Side-chain changes in an antibody Fv against YabP

The target is sporulation protein YabP from Brockia lithotrophica: MVANAGHELALKGRKYLAVSGVVKVDRFDDEEFLVETGEGYLLIRGEGLTLRHLDVEVGDIAIEGRIDEMLYLEEGPGRERRGLFGKLFG

The starting Fv, with heavy (HC) and light (LC) chains each numbered sequentially: VH: QVQLVQSGAEVKKPGASVKVSCKVSGYFFLLLIVHWVRQAPGKGLEWMGGFNVFFETPIYAQKFQGRVTMTEDTSTDTAYMELSSLRSEDTAVYYCATGSIFKYRGRGLDPWGQGTLVTVSS VL: QSVVTQPPSVSAAPGQKVTISCSGSSSDFASYSFSWYQQLPGTAPKLLIYDNNKRASGIPDRFSGSKSGTSATLGITGLQTGDEADYYCGTWDSSRGVEVFGGGTKLTVL

Computed backbone of the complex, before any changes:
């Protein structure tokens, strides 16, 4: 098994999102994904999000739904600022 | 494991068309580029083109531009290559092979289908 | 037109080492990544090496790849009779948007 070789995103029509270099999917539901990548934590928000593909050995995921926001977090989930992000996730 | 299973051998007359299928299993089809490579009897490998499944875009080798169409059906995870205006020189084994849409995965083609013999005879 | 050139044949005895070269026709090939494929008689090609020197899954370490300038090299040590095959190099020519294969090298194990 080759470790994650690099982090890339492919986005089509704000509907299909493919991500490589994925270390872990920390949490997800139909409105958000929190994904740990080799380049940091990636927060993906939207509506009707579904996980179409997950391969942890290769480090690839594919998400389908309406993609509204993609944000790289400077601090991991244990250091998120709870006020602003908590309200936005709530 | 990723597998590519191609449609069976075909015999065609000059001027006809052939459509070869390549069913992919064992990996998520939308993350793949499906390449088509042919090999005439006793000859080397010749790239015909590739289809990026994620973006739904083909790239055709210039030699085949105008005669080749590469398509897919994501409901069956199947890629297709259609070659028209066949000539006897088009007699070959036609292979599909996959690569990743992600360039950091490398450019190698892996795996390959078993090949489809197309014979064009007058 | 971009061309990569391979010797048409090489041979060596069982247990020996052989190298197969793949030479690009222009300086552009210095920036390209090379792959190597094995084609046993009557079968589809199989990826051995990608990105110049990385082995595909399941490929034993007696197969190796390297690149110097515009040329790539496949090395095979500990030759076995089952290694008799045609070997192809391949590379993506990004300047022209095409995949380029060498003409192939027939390896005979004597």
């Amino acid at each position: 098994m080759v470790a994650n070789a690099g982090h890339e995103l492919a986005l089509k029509g704000r509907k299909y999102l493919a991500v490589s270099g994925v270390v872990k999917v920390d949490r997800f539901d139909d409105e958000e994904f929190l994904v740990e990548t080799g380049e940091g934590y990636l927060l993906i928000r939207g509506e009707g999000l579904t996980l179409r593909h997950l391969d942890v050995e290769v480090g690839d995921i594919a998400i389908e739904g309406r993609i509204d926001e993609m944000l790289y977090l400077e601090e991991g989930p244990g250091r998120e600022r709870r006020g602003l992000f908590g309200k936005l996730f709530g | 494991q990723v597998q590519l299973v191609q449609s069976g051998a075909e015999v065609k007359k000059p001027g006809a068309s052939v459509k070869v299928s390549c069913k992919v299993s064992g990996y998520f089809f939308l993350l793949l580029i499906v390449h088509w490579v042919r090999q005439a009897p006793g000859k080397g490998l010749e790239w015909m083109g590739g289809f990026n499944v994620f973006f739904e875009t083909p790239i055709y080798a210039q030699k085949f531009q105008g005669r080749v169409t590469m398509t897919e059906d994501t409901s069956t995870d199947t890629a297709y290559m259609e070659l028209s205006s066949l000539r006897s020189e088009d007699t070959a084994v036609y292979y599909c092979a996959t690569g990743s849409i992600f360039k950091y995965r490398g450019r190698g083609l892996d795996p390959w289908g078993q090949g489809t013999l197309v014979t064009v005879s007058s | 037109q971009s061309v990569v050139t391979q010797p048409p044949s090489v041979s060596a005895a069982p247990g020996q080492k052989v190298t197969i070269s793949c030479s690009g026709s222009s300086s552009d090939f210095a920036s390209y990544s090379f792959s190597w494929y094995q084609q046993l008689p009557g079968t589809a090609p199989k990826l051995l090496i990608y990105d110049n020197n990385k082995r595909a899954s399941g490929i034993p370490d007696r197969f190796s790849g390297s690149k110097s300038g515009t040329s790539a090299t496949l090395g095979i040590t500990g030759l076995q009779t089952g290694d008799e095959a045609d070997y192809y190099c391949g590379t993506w020519d990004s300047s022209r948007g095409v995949e380029v294969f060498g003409g192939g090298t027939k390896l005979t194990v004597l």

All structures and outcomes here are model predictions, and none has been checked by experiment.

1. With L to I at position 31 and I to V at position 101, both in HC, the binder is expected to bind less tightly than the starting design, which is kept. In CDR-H1, HC L31 rests against target H53 and D60, whereas isoleucine, which branches closer to the backbone, reaches only H53. In CDR-H3, HC I101 grazes target A10 and A18, and the shorter valine makes no lasting contact. HC Y27 also moves its hydrogen bond from target D60 to H53. The thinner packing probably outweighs a new contact between HC L30 and target Y16.

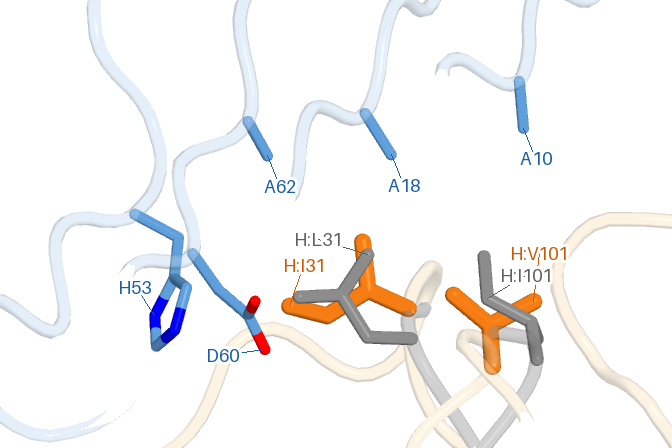
HC L to I at position 31 and I to V at position 101 near target A10, A18, H53 and D60, with old side chains gray, new ones orange and target residues blue. Dashes in these pictures mark polar contacts in a single prediction; the description keeps to bonds found in a majority of the models.

2. This variant pairs HC L to I at position 31 with F to L at position 102, and its predicted affinity comes out far behind that of the starting design. HC F102, in CDR-H3, spreads across target E8, A18, V19, S20 and D60. Leucine loses A18 and D60, and the neighboring HC K103 loses its backbone hydrogen bond to target E8. New contacts, such as HC I31 with target A62, do not compensate. A flat ring may cover these strands better than a branched side chain, though both changes could contribute.

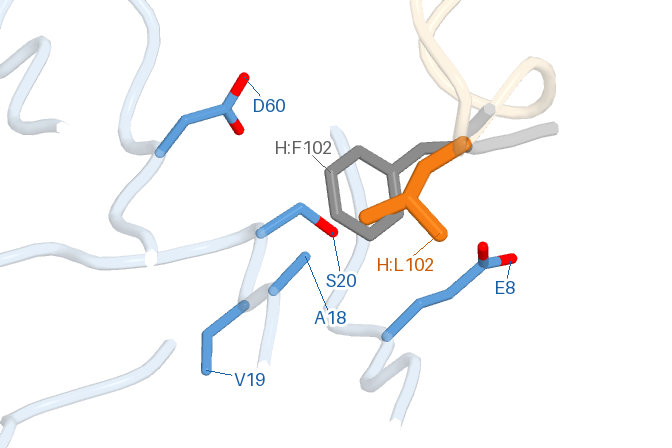
HC F to L at position 102, with target E8, A18, V19, S20 and D60.

3. For HC Y to F at position 27 with R to I at position 105, the predicted result is a gain in binding over the starting design. HC F27 stays against target H53 but lacks the hydroxyl that bonded to target D60. HC R105 had a salt bridge to D60 and both packing and a hydrogen bond with target V58; isoleucine instead lies against G6 in a target loop. HC R107 now takes over the salt bridge, which may explain why the original arginine can be spared. The contacts do not show which change brings the gain. Both are carried forward in the best design so far.

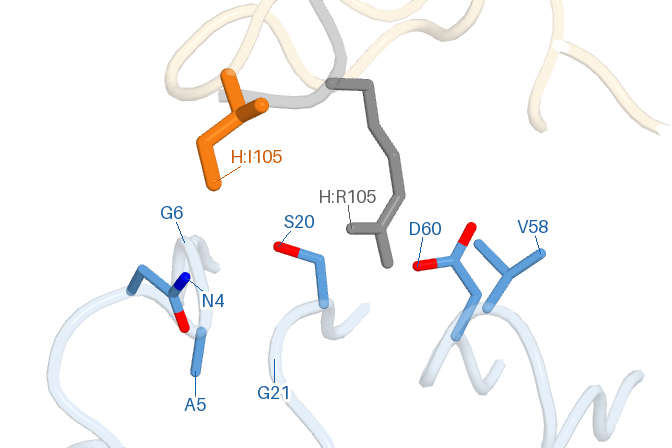
HC R to I at position 105, with target A5, G6, V58 and D60.

4. With HC L to N at position 30 and L to E at position 31, the binder likely ranks far below the best design so far in predicted binding. In that design, these CDR-H1 leucines lie against target Y16 and H53, respectively. HC N30 only brushes Y16, while HC E31 leaves H53 and hydrogen bonds to Y16. Polar groups are costly to take out of water, and the new bond probably cannot repay that cost and the lost packing. The glutamate also brings negative charge near target D60.

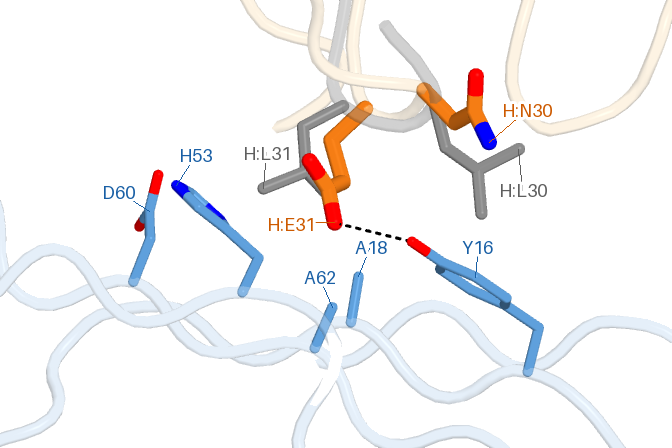
HC L to N at position 30 and L to E at position 31, with target Y16, H53 and D60.

5. The variant assessed here has HC F to Y at both position 27 and position 102, and its computed binding is much weaker than that of the best design so far. HC F27 had touched target H53, and HC F102 the strand surface around target A18, V19 and S20. The variant cannot be placed reliably, so its contacts are unknown. Since tyrosine at HC position 27 was compatible with the starting complex, suspicion falls more on position 102, where a hydroxyl may lack room or a partner.

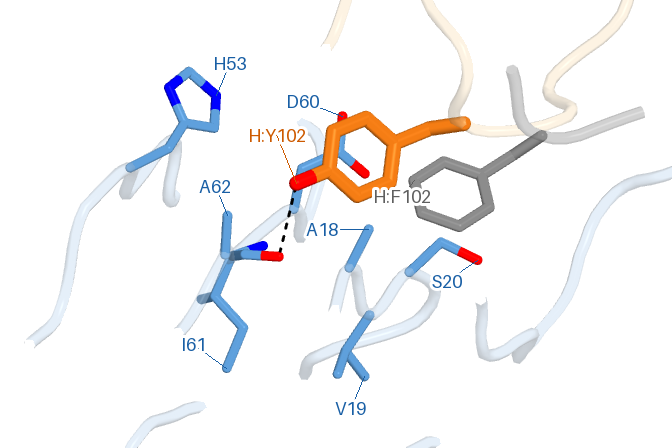
HC F to Y at position 102, with target A18, V19, S20 and D60.

6. The thing to know about HC I to L at position 101 with F to I at position 102 is that the pair is predicted to weaken the interaction greatly. No dependable arrangement of the complex emerges. HC I101 had only skimmed target A10 and A18, so losing the broad ring of HC F102 is the likelier cause. Being hydrophobic does not seem to be enough at that position.

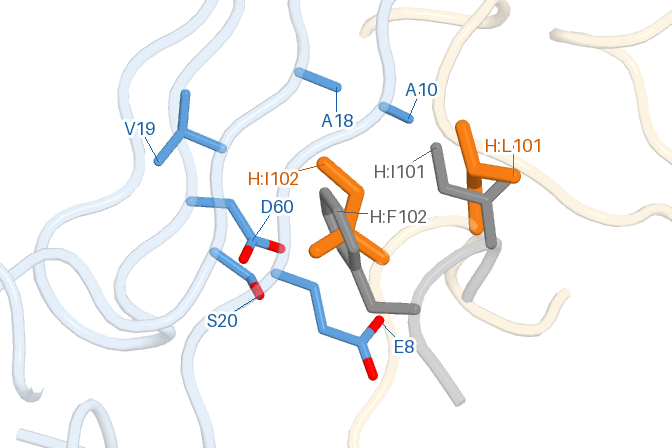
HC I to L at position 101 and F to I at position 102, with target E8, A10, A18 and S20.

7. With HC Y to S at position 104 and R to N at position 107, the binder is expected to bind far less tightly than the best design so far. In CDR-H3, HC Y104 had covered target G6 and E8 and made a backbone hydrogen bond to E8, while HC R107 paired with target D60. The variant's placement is uncertain. Serine has no ring and asparagine no charge, so the loop plausibly loses both kinds of support.

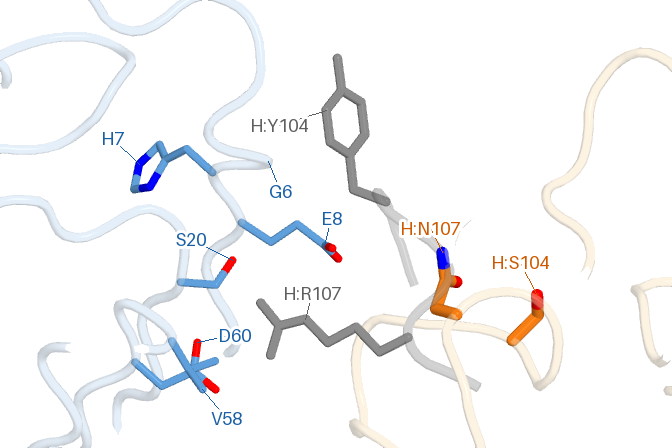
HC Y to S at position 104 and R to N at position 107, laid onto the earlier design's pose beside target G6, E8 and D60.

8. Combining HC L to M at position 31 with F to I at position 102 gives a modelled affinity that comes out far behind that of the best design so far. The original residues met target H53 and the patch around target V19, respectively, but their replacements cannot be located with confidence. Removing the ring at HC position 102 again accompanies a large loss, which leaves the effect of methionine itself unresolved.

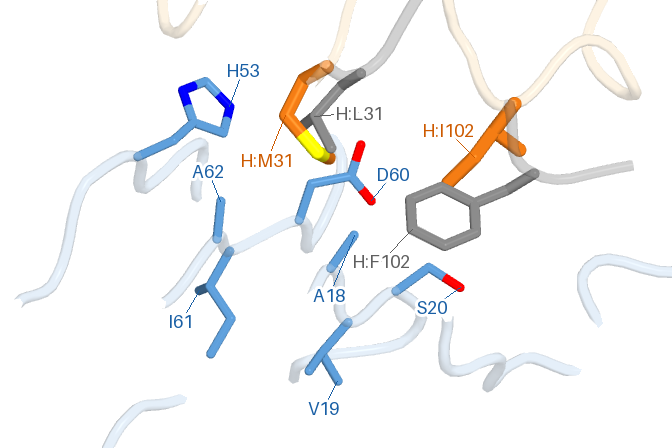
HC L to M at position 31 and F to I at position 102, with target A18, V19, S20 and H53.

9. For HC F to Y at position 28 with R to S at position 107, the predicted result is a loss in binding relative to the best design so far. In CDR-H1, HC Y28 keeps the ring's contacts with target R52, H53 and A62 and adds a hydrogen bond to target E64. HC S107, however, gives up the salt bridge to target D60. The binder shifts, HC K103 and Y104 lose their backbone hydrogen bonds to target E8, and Y104 leaves target G6. These losses cluster in CDR-H3, which points to the missing arginine.

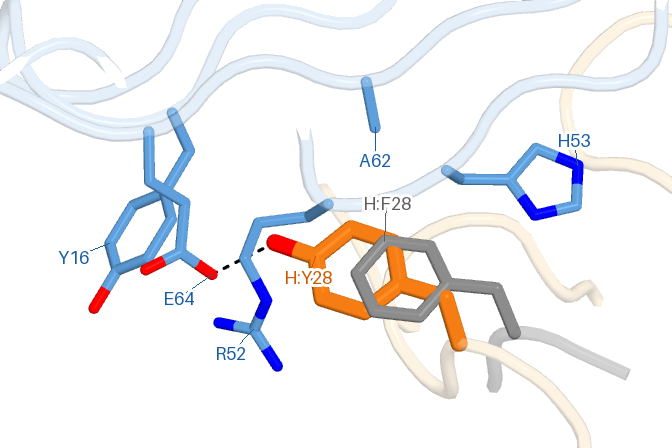
HC F to Y at position 28, with target R52, H53, A62 and E64.

10. With HC F to A at position 28 and R to S at position 107, the binder is predicted to rank far below the best design so far. The model settles on no trustworthy complex. This variant differs from the previous one only at HC position 28, so the steeper fall suggests that the ring matters: alanine's methyl group is probably too small to span target R52, H53 and A62.

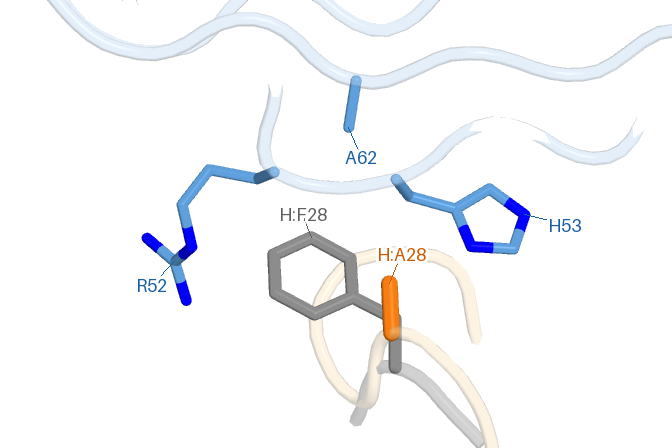
HC F to A at position 28, with target R52, H53 and A62.

11. Here the variant carries HC F to Y at position 54 and I to F at position 105, and its computed binding is much weaker than that of the best design so far. HC F54, in CDR-H2, had nestled among target A10, L11, K12, Y16 and A18, and HC I105 had met target G6. Both replacements are larger, and tyrosine adds a polar group at a largely nonpolar patch. Either could fit poorly, but there is no reliable structure to decide between them.

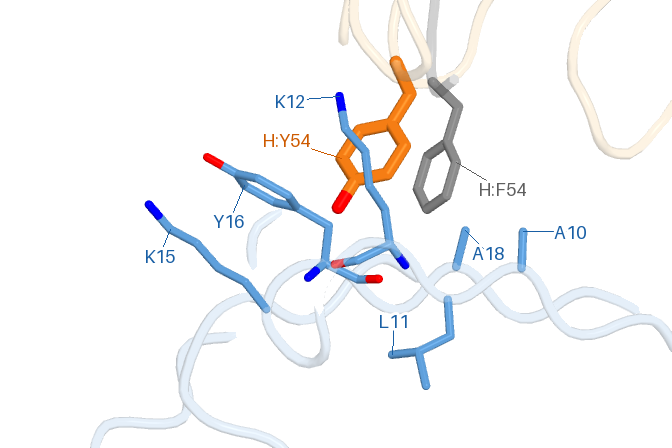
HC F to Y at position 54, laid onto the earlier design's pose beside target A10, L11, K12, Y16 and A18.

12. What matters about HC F to M at position 54 with R to S at position 107 is that the pair greatly weakens the modelled interaction. HC M54 keeps target A10 and K12, including the backbone hydrogen bond to K12, but loses L11, Y16 and A18. As in variant 9, the salt bridge to target D60 disappears, the binder shifts, and CDR-H3 loses its contact with target G6 and its backbone bonds to E8. That repetition suggests that HC R107 steadies the loop, while the slimmer methionine probably adds a cost of its own.

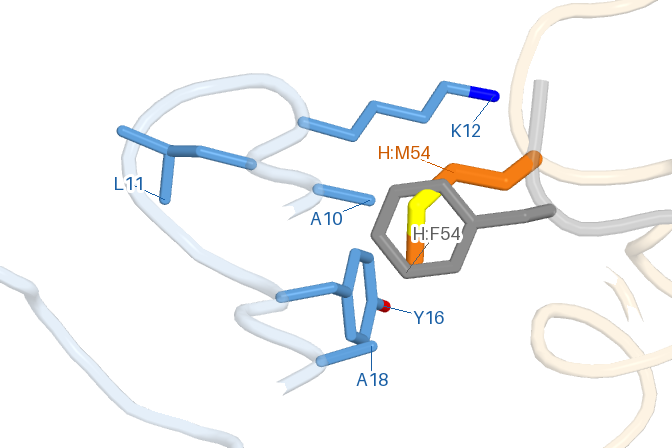
HC F to M at position 54, with target A10, L11, K12, Y16 and A18.

13. With HC F to W at position 27 and F to M at position 102, the binder is expected to bind far less tightly than the best design so far. Its geometry is too uncertain to yield new contacts. Tryptophan may be too bulky beside target H53, and flexible methionine may be a poor substitute for a rigid ring over target A18, V19 and S20.

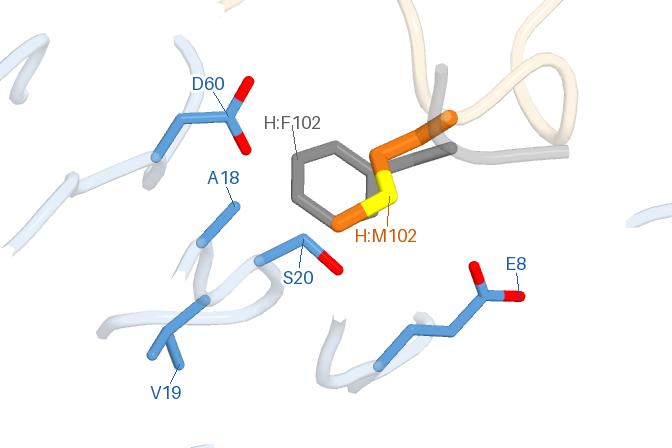
HC F to M at position 102, with target E8, A18, V19, S20 and D60.

14. When HC F to R at position 54 joins F to Y at position 102, the predicted affinity comes out far behind that of the best design so far. The phenylalanines had covered adjoining strand patches that share target A18, and no credible binding position is found without them. Arginine would bring positive charge near target K12, and tyrosine repeats the hydroxyl of variant 5, so both changes are plausible causes.

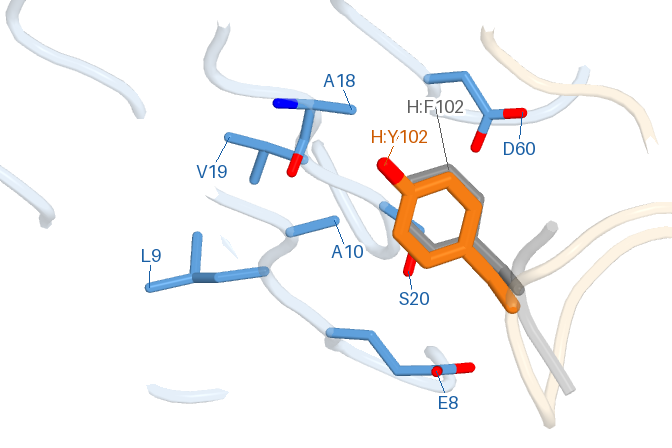
HC F to Y at position 102, laid onto the earlier design's pose beside target E8, A18, V19, S20 and D60.

15. For HC F to Y at position 28 with L to M at position 30, the predicted result is a gain in binding over the best design so far, and both changes are kept. HC Y28 still lies against target R52, H53 and A62, and HC M30 meets target Y16 as leucine did. The hydrogen bond to target E64 from variant 9 does not appear, so the contacts leave the gain unexplained, although methionine may adapt better to the ring of Y16. The result supports the idea that variant 9 suffered mainly from losing HC R107.

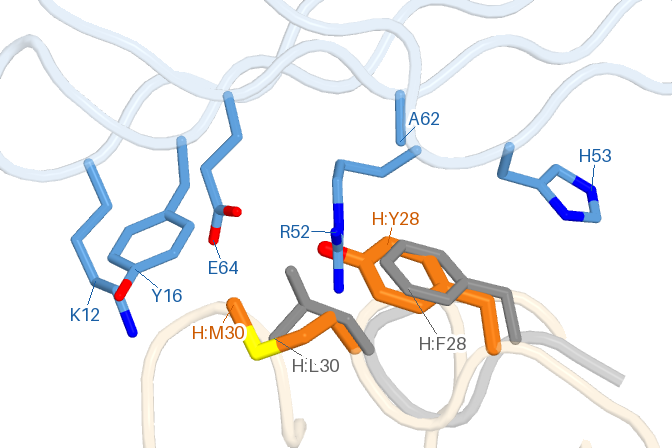
HC F to Y at position 28 and L to M at position 30, with target Y16, R52, H53 and A62.

Variant 15 is the best design overall, with a confidently modelled interface and predicted binding far better than at the start. It carries HC Y to F at position 27, F to Y at position 28, L to M at position 30 and R to I at position 105, with LC unchanged.

Its sequence is: VH: QVQLVQSGAEVKKPGASVKVSCKVSGFYFMLLIVHWVRQAPGKGLEWMGGFNVFFETPIYAQKFQGRVTMTEDTSTDTAYMELSSLRSEDTAVYYCATGSIFKYIGRGLDPWGQGTLVTVSS VL: QSVVTQPPSVSAAPGQKVTISCSGSSSDFASYSFSWYQQLPGTAPKLLIYDNNKRASGIPDRFSGSKSGTSATLGITGLQTGDEADYYCGTWDSSRGVEVFGGGTKLTVL

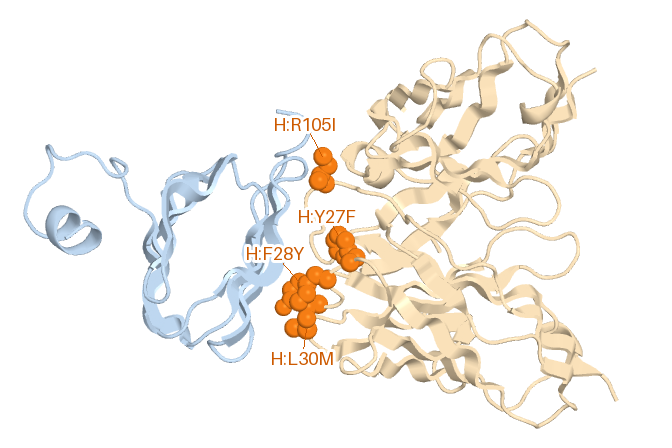
The whole final complex, with the target pale blue, the binder pale orange and side chains that differ from the start as orange spheres.

Against YabP, the predictions favor an HC interface that lays aromatic rings across the target's strands. Phenylalanine is favored at HC position 54, around target A10, K12 and Y16, and at HC position 102, over target A18, V19 and S20. Every variant replacing either is predicted to be far worse, though each also carries a second change. In CDR-H1, the favored combination is HC F27, Y28 and L31 around target H53, with a nonpolar side chain such as HC M30 against target Y16.

Around this packing, the favored design keeps salt bridges from HC R107 to target D60 and from HC E56 to target K12, along with backbone hydrogen bonds from HC K103 and Y104 to target E8 and from HC F54 to target K12. Isoleucine suits HC position 105 when R107 supplies the charge. The predictions argue against shrinking the rings at HC positions 28 and 104, making HC positions 30 and 31 polar, removing the charge at HC position 107, and treating tyrosine or an aliphatic residue as interchangeable with phenylalanine at HC positions 54 and 102.